A cysteine on one helix of the target, a gammaproteobacterial 2-amino-4-hydroxy-6-hydroxymethyldihydropteridine pyrophosphokinase, marked this site, which extended over neighbouring loops to a helix bearing a tryptophan. A 63-residue minibinder was modelled against it. Every structure and every statement about binding here came from computation, not measurement.

Target sequence: MAILKKTYYLGIGSNTARVQNINSCIEYLNCSFSTTVVSPTYRSPSFGFNGHDFYNLVARVDSVFSPHQLKQWIQSIEDLHGRDRSKPRYSNRTLDIDLLLCNDMIIDDGFIQIPRAEILKRKYVLKPLQDLAPDLIHPLAQKRLADLWQALSMTDRSELTQITYQ

Starting binder: MTREEKIKKRMKKLNKKILKIIHKFMKNIKKSLKEMGLSEEDTKELHDIITESLLRVFLKANK

Structure prediction before any mutation:
Amino acid sequence: MAILKKTYYLGIGSNTARVQNINSCIEYLNCSFSTTVVSPTYRSPSFGFNGHDFYNLVARVDSVFSPHQLKQWIQSIEDLHGRDRSKPRYSNRTLDIDLLLCNDMIIDDGFIQIPRAEILKRKYVLKPLQDLAPDLIHPLAQKRLADLWQALSMTDRSELTQITYQ
Amino acid sequence: MTREEKIKKRMKKLNKKILKIIHKFMKNIKKSLKEMGLSEEDTKELHDIITESLLRVFLKANK
């Protein structure tokens, strides 16, 4: 029986044991979703507090899971990597995984927010996302991700540096 | 700490162990499927079916 898979884009970030936590995350994604594709990785300053620079990237996966089920799995993976949910927002993060997009769906129900608002606001989200899907139409803005990136990169002066692990 | 808090903490620890076990099992299954001589496409399809089934059970148990 054909089960219709949805295409998901996940924002991945870490500023603590960054290489180890990001590589572990990618390994779990690869083992759970055979179609996993990752963007280049970027370094950016911490947002909203004084901390270590973040590494950020985006992964694309295909899954039959609903956005709510995938969010639950995401939370379990974050917990596995030592996420302490009792700490304030915008603190040091071992592993953050954000659900950014699911096809052209629009959901905002207090548990799931897709499209994720940060897509239009943060270079560290939009750049790796448009690397993977430059021609994808943002469901709310109704523009190609590449065009949204071009506009954001001209007005946002925040630092974003593509990196490689060696 | 209350009894409910102790049980919740133990369940969270158990869930982490179960996720690690599922992860390791799927790595072994992927290797085994490749050794069976299946096409790359069939290997991916069977791997996804098995992984999806295990993760659905895990997610259902944690609702």
């Amino acid at each position: 029986m054909a089960i219709l898979k949805k295409t998901y884009y996940l924002g991945i970030g870490s500023n603590t044991a960054r290489v180890q936590n990001i590589n572990s995350c990618i390994e779990y994604l690869n083992c759970s979703f055979s179609t996993t594709v990752v963007s280049p990785t970027y370094r950016s300053p911490s947002f909203g507090f004084n901390g270590h620079d973040f590494y950020n990237l985006v992964a694309r996966v295909d899954s039959v899971f609903s956005p709510h089920q995938l969010k639950q799995w995401i939370q379990s993976i974050e917990d596995l990597h030592g996420r302490d949910r009792s700490k304030p927002r915008y603190s040091n993060r071992t592993l953050d995984i954000d659900l950014l997009l699911c096809n052209d769906m629009i959901i905002d129900d207090g548990f799931i927010q897709i499209p994720r608002a940060e897509i239009l606001k943060r270079k560290y989200v939009l750049k790796p996302l448009q690397d993977l899907a430059p021609d994808l139409i943002h469901p709310l803005a109704q523009k190609r991700l590449a065009d949204l990136w071009q506009a954001l990169s001209m007005t946002d002066r925040s630092e974003l540096t593509q990196i490689t692990y060696q | 700490m209350t009894r409910e808090e102790k049980i919740k903490k133990r369940m969270k620890k158990l869930n982490k162990k179960i996720l690690k076990i599922i992860h390791k099992f799927m790595k072994n299954i992927k290797k085994s499927l490749k050794e069976m001589g299946l096409s790359e496409e069939d290997t991916k399809e069977l791997h996804d079916i098995i992984t999806e089934s295990l993760l659905r059970v895990f997610l259902k148990a944690n609702k």

On the binder's first helix, K16, L19 and K20 lay along target S76, D79 and L80, while H23 and K27 met the region around target E27 and C31. The second helix hydrogen-bonded to target C31 and S34, then continued over target F65 and W73. Each variant was made from, and compared with, the best design so far, called the reference.

Following E52L, the binder was predicted to bind more weakly. On the second helix, leucine rested against target V64 and F65 as glutamate had, but binder R56 lost its contact with F65. A nonpolar side chain would seem to suit this patch, so the contacts did not readily explain the loss.

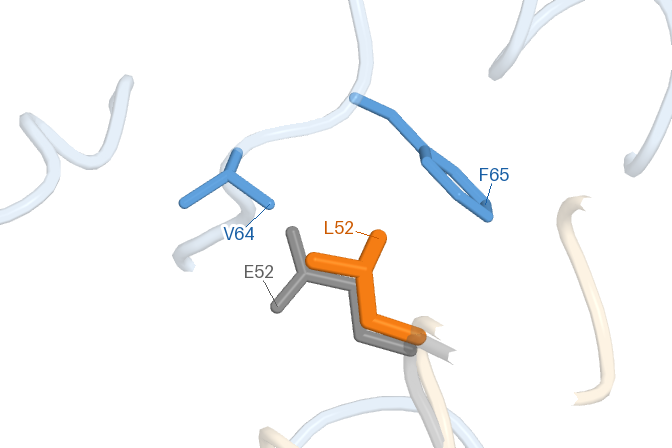
E52L beside target V64 and F65, with the old side chain gray, the new one orange and target residues blue. In every panel, a dashed line is a polar contact in that particular model; only those that persist from model to model count as bonds in the text.

H23L+F58L probably left the binder holding the target far less tightly, according to the prediction. Binder H23 had lain against target E27, Y28 and C31, and F58, on the second helix, against target S76. The variant could not be placed reliably. Either ring may have supplied a fit that leucine could not.

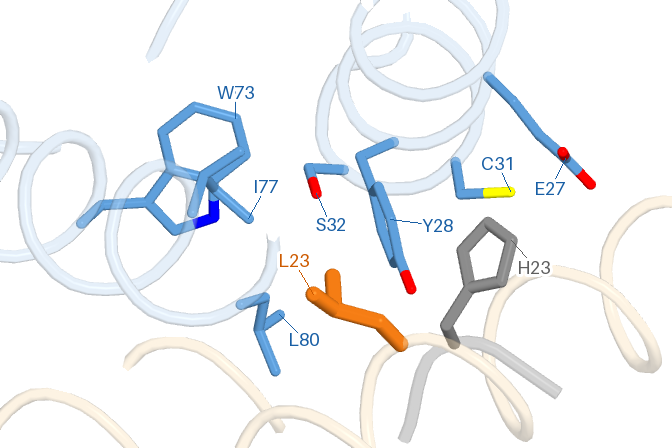
H23L near target E27, Y28 and C31.

E52Q+F58L was predicted to be a setback. Binder Q52 hydrogen-bonded to target S63 and the backbone of S32 and V64, and touched F33 and F65. Binder L58, however, had no stable partner where phenylalanine had reached target S76. That loss may have outweighed the new bonds, although neither substitution was isolated.

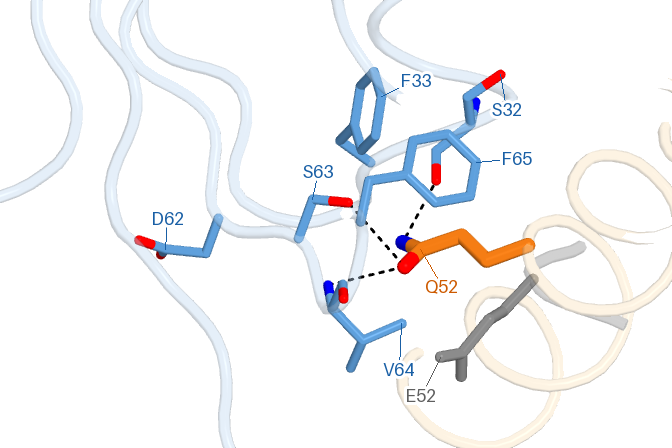
E52Q among target S32, F33, S63, V64 and F65.

Under L19R, the modelled interaction was strongly disfavoured. The first-helix leucine had sat against target S76, and with arginine no dependable binding arrangement emerged. A long, charged side chain was presumably hard to accommodate against that helix.

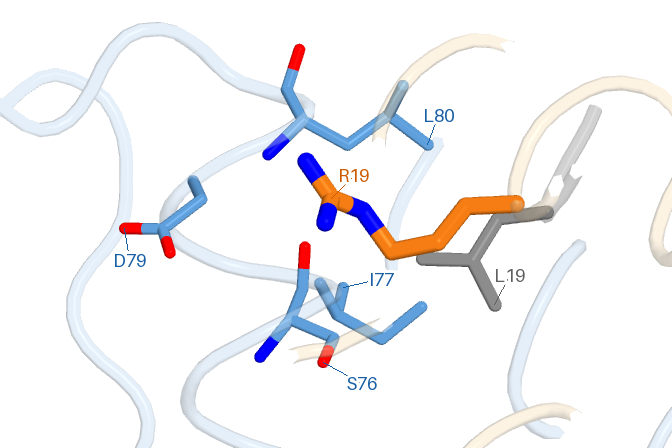
L19R laid onto the earlier design's pose, near target S76, I77, D79 and L80.

For R56E, the computed interface bound about as well as before. Arginine on the second helix had leaned on target F65, which glutamate only grazed. Tolerance of a charge reversal suggested that this position contributed little. The starting design remained the reference.

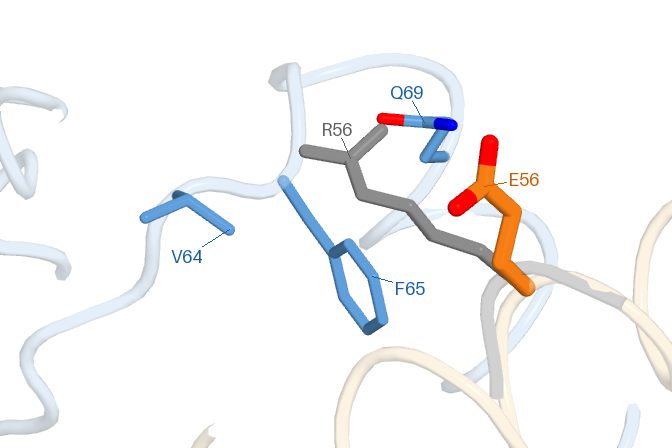
R56E beside target V64, F65 and Q69.

Under T51S+E52L, the predicted interface became stronger, and this variant became the reference. Binder S51 still touched target S32, but its hydrogen bond went to the backbone of S32, whereas threonine's had gone to that of C31. Binder L52 covered target V64 and F65, and binder R56 again left F65. Because E52L alone had hurt, serine made the difference in this pairing, perhaps because losing a methyl group let the second helix settle better.

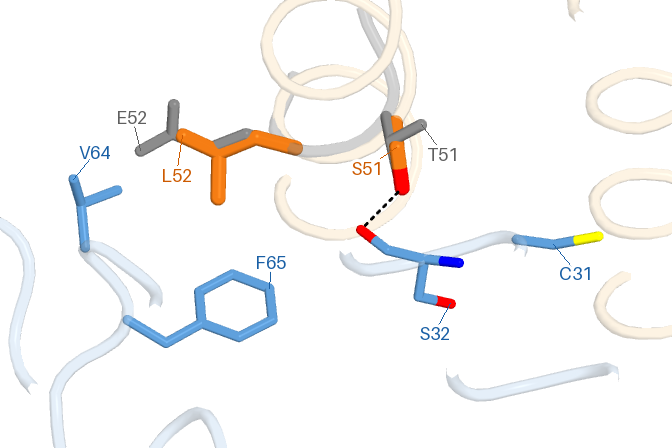
T51S+E52L against target C31, S32, V64 and F65.

Following L55V, the binder was expected to bind more weakly. Valine kept this second-helix position in touch with target F65 and W73, but binder L59 lost target F65 and binder K16 lost target D79. The shorter, branched side chain probably filled the aromatic patch less well.

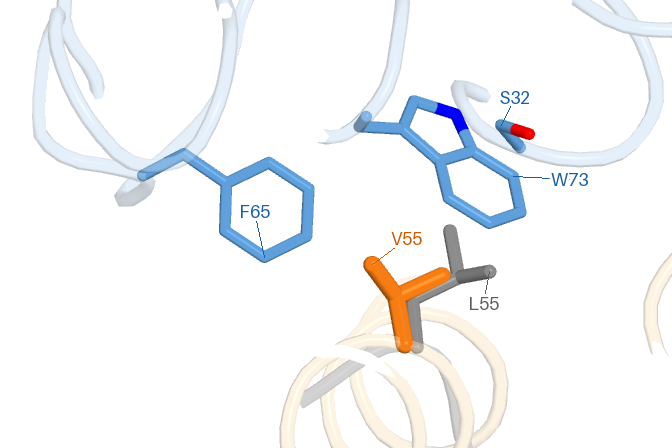
L55V near target S32, F65 and W73.

H23S+K44A probably loosened the binder's modelled hold. Binder S23 retained target Y28 but gave up E27 and C31, while A44, on the second helix, scarcely reached target S34, where lysine had rested. Binder M26 picked up target C31 as binder H47 stopped packing against it. Both substitutions removed contact surface, so either could have been responsible.

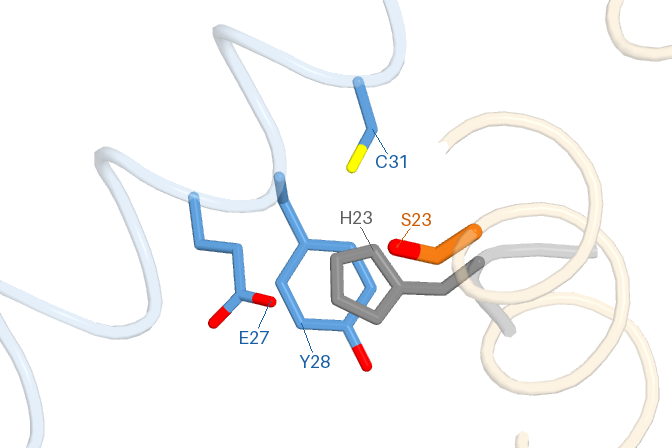
H23S facing target E27, Y28 and C31.

H47Q was a predicted improvement and was carried into the reference. Histidine on the second helix had touched target C31 and hydrogen-bonded to its backbone. Glutamine bonded to the backbone of both target N30 and C31 and lay against S34, while binder K30 gained contact with C31. The flexible amide seemed better matched to this accessible stretch of backbone.

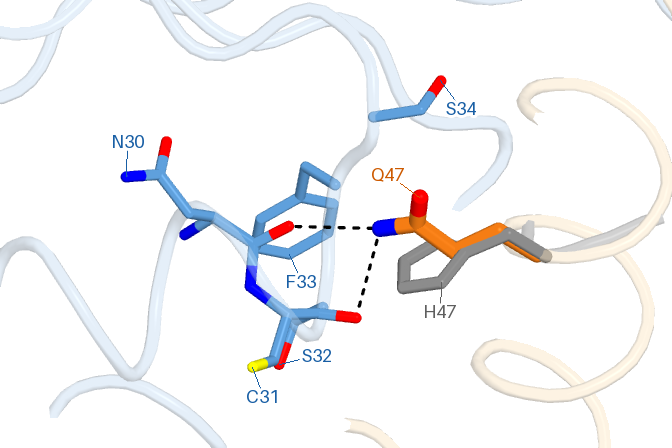
H47Q alongside target N30 through S34.

Under L19R+K20L, the computed interaction was disfavoured. In the reference, binder L19 touched target S76, I77 and L80. Arginine hydrogen-bonded to S76 and kept I77 but lost L80, while binder L20 met target L80 much as lysine had. Binder L59 also parted from target F65 and Q69, suggesting a disturbance that reached the second helix.

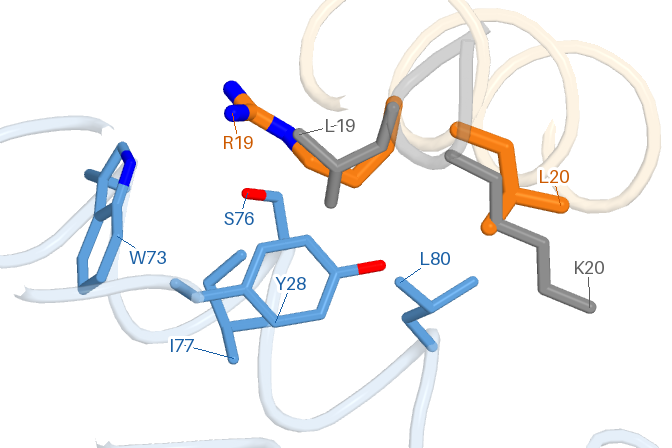
L19R+K20L near target S76, I77 and L80.

For H23E+D48E, the interface was predicted to bind far worse, and no trustworthy placement was found. Binder D48, on the second helix, had formed a salt bridge with target K5 and hydrogen bonds to the side chain and backbone of S34. An extra methylene could have spoiled that geometry. Equally, H23E replaced the ring against target Y28 and C31 with a charge that target E27 might repel.

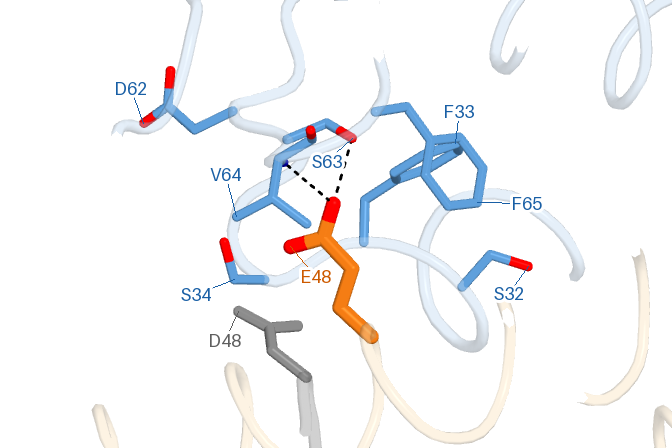
D48E near target S32, F33, S34 and S63.

Under L19R+L52E, the modelled interface became much weaker. Binder R19 abandoned target S76, I77 and L80 for Y28. The restored binder E52 kept target V64 and F65, and binder R56 returned to F65. Losing the leucine's packing on the first helix was a plausible cause, though the reversion may have contributed.

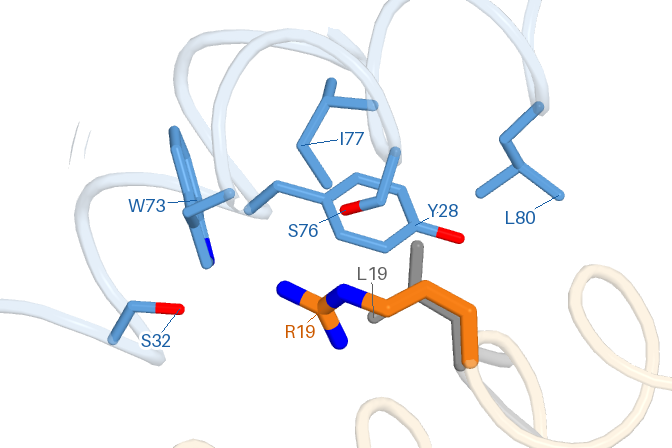
L19R amid target Y28, S76, I77 and L80.

Following K30L+E41Q, the binder was predicted to bind more strongly, and both substitutions joined the reference. Leucine on the first helix touched target C31, as lysine had, and neither residue at binder position 41, on the second helix, made a lasting target contact. Leucine may better suit the fairly nonpolar cysteine, but the unchanged contacts could not show which substitution helped.

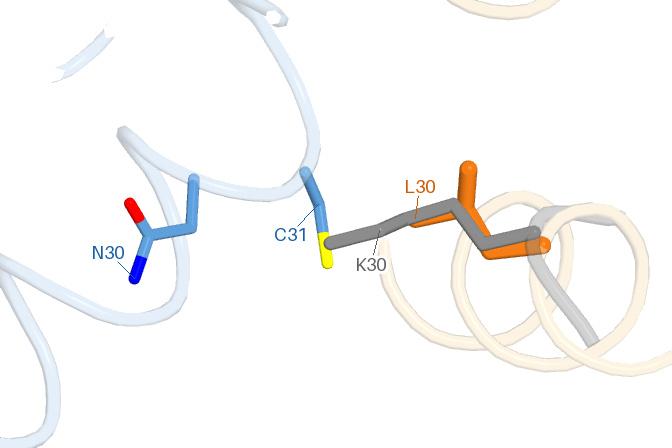
K30L beside target N30 and C31.

L19R+E45D probably left the computed binding far looser. Arginine kept target S76 but exchanged I77 for L80. Binder D45, on the second helix, just brushed target M1 and I3, where glutamate had had no regular partner. Packing was also lost between binder K12, D48 and L59 and target D79, S34 and F65, respectively, which suggested poorer seating of both helices.

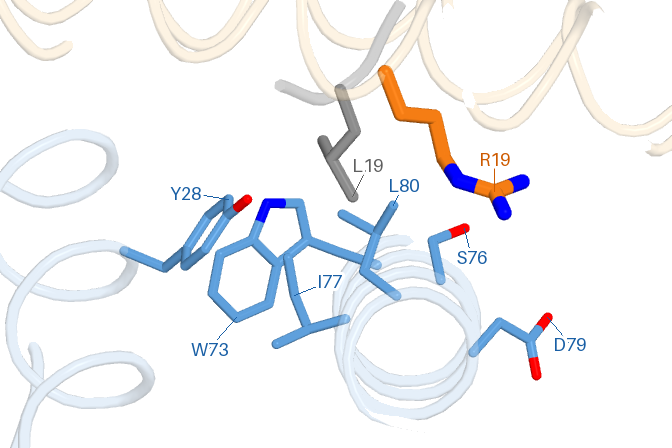
L19R with target S76, I77, D79 and L80.

L19R+F58Y was likely a setback in predicted binding. Binder R19 lay on target I77 and L80 and lost S76, while binder Y58 preserved the ring's contact with S76. Binder L59 came away from target F65 and Q69, again consistent with arginine unsettling the wider interface.

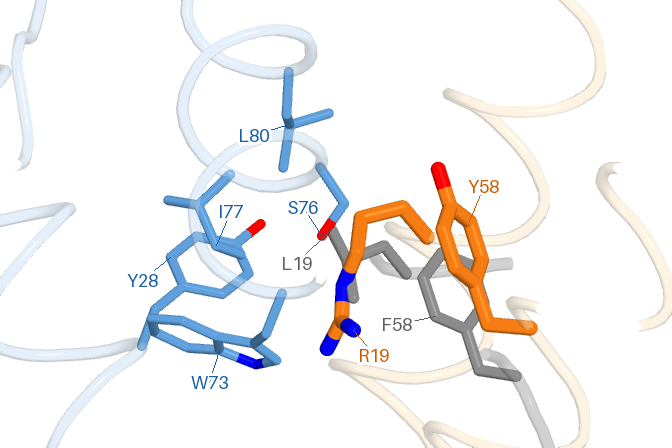
L19R+F58Y near target W73, S76, I77 and L80.

Under L19R alone, the predicted interaction was heavily disfavoured. Arginine traded target S76 and I77 for L80, and binder K12, D48 and L59 lost the same packing as with L19R+E45D. A large loss therefore did not require E45D. The milder loss with L19R+F58Y suggested that tyrosine had offset some of the damage.

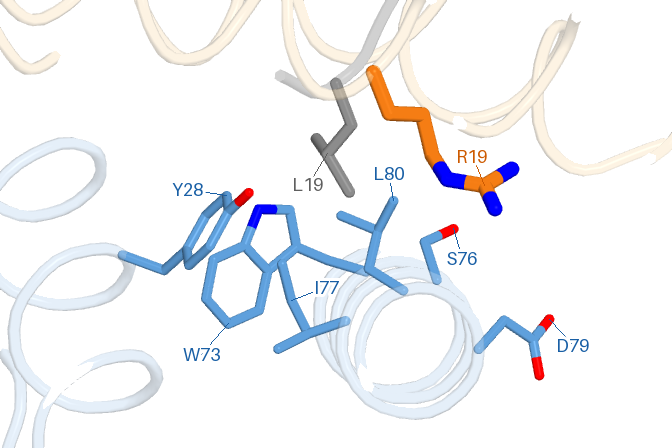
L19R against target S76, I77, D79 and L80.

For L19R+L30K, the modelled interface bound much worse. Binder R19 again left target S76 and I77 for L80, and binder K30 hydrogen-bonded to the backbone of target N30 instead of resting on C31. Arginine alone had produced a similar loss, so the cost of the lysine could not be judged.

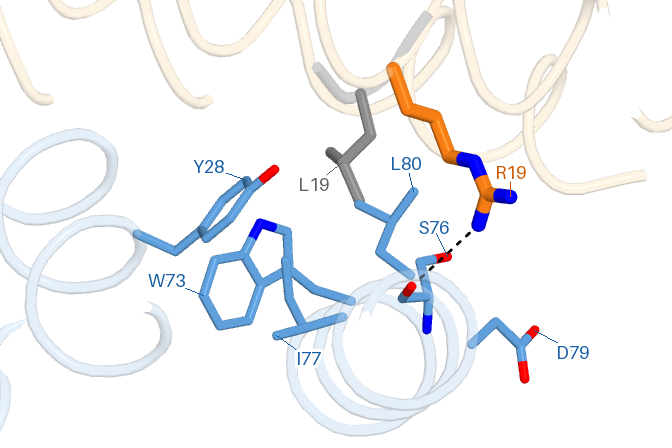
L19R near target W73, S76, I77 and L80.

The best design carried K30L+E41Q+H47Q+T51S+E52L. It was predicted to bind far better than the start, with a confidently modelled interface.

Final binder: MTREEKIKKRMKKLNKKILKIIHKFMKNILKSLKEMGLSEQDTKELQDIISLSLLRVFLKANK

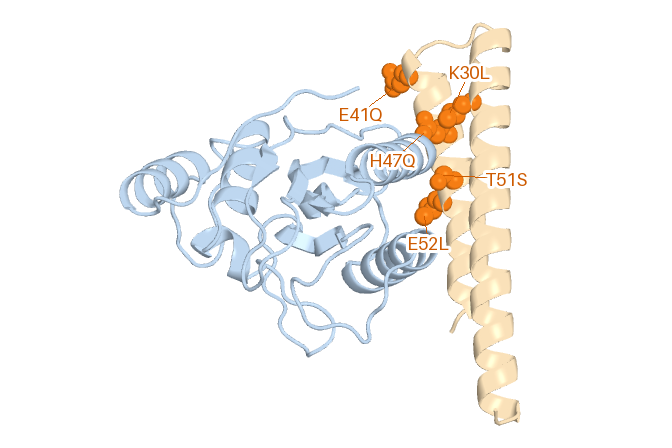
The final complex, with the target pale blue, the binder pale orange and side chains that differ from the start as orange spheres.

The predictions favoured nonpolar packing alongside closely fitted hydrogen bonds to the target backbone from N30 to S34. On the binder's second helix, that meant a flexible amide at 47, a small hydroxyl at 51 paired with leucine at 52, and retention of the short acid D48 for target K5 and S34. Target F65 and W73 were better served by leucine than valine at binder position 55, with binder L59, which was never varied, completing that patch. On the first helix, the predictions favoured leucine at 19 against target S76 and I77. Histidine at binder position 23, leucine at 30 (introduced with Q41) and an aromatic ring at 58 also appeared preferable, although, as for D48, the evidence came from paired substitutions. Binder position 56 tolerated either charge in the starting design.

The clearest thing to avoid was arginine at binder position 19, since every variant carrying it lost predicted affinity. Variants that replaced binder H23, shortened L55, lengthened D48 or removed the ring at 58 also fared worse, as did E52L without T51S.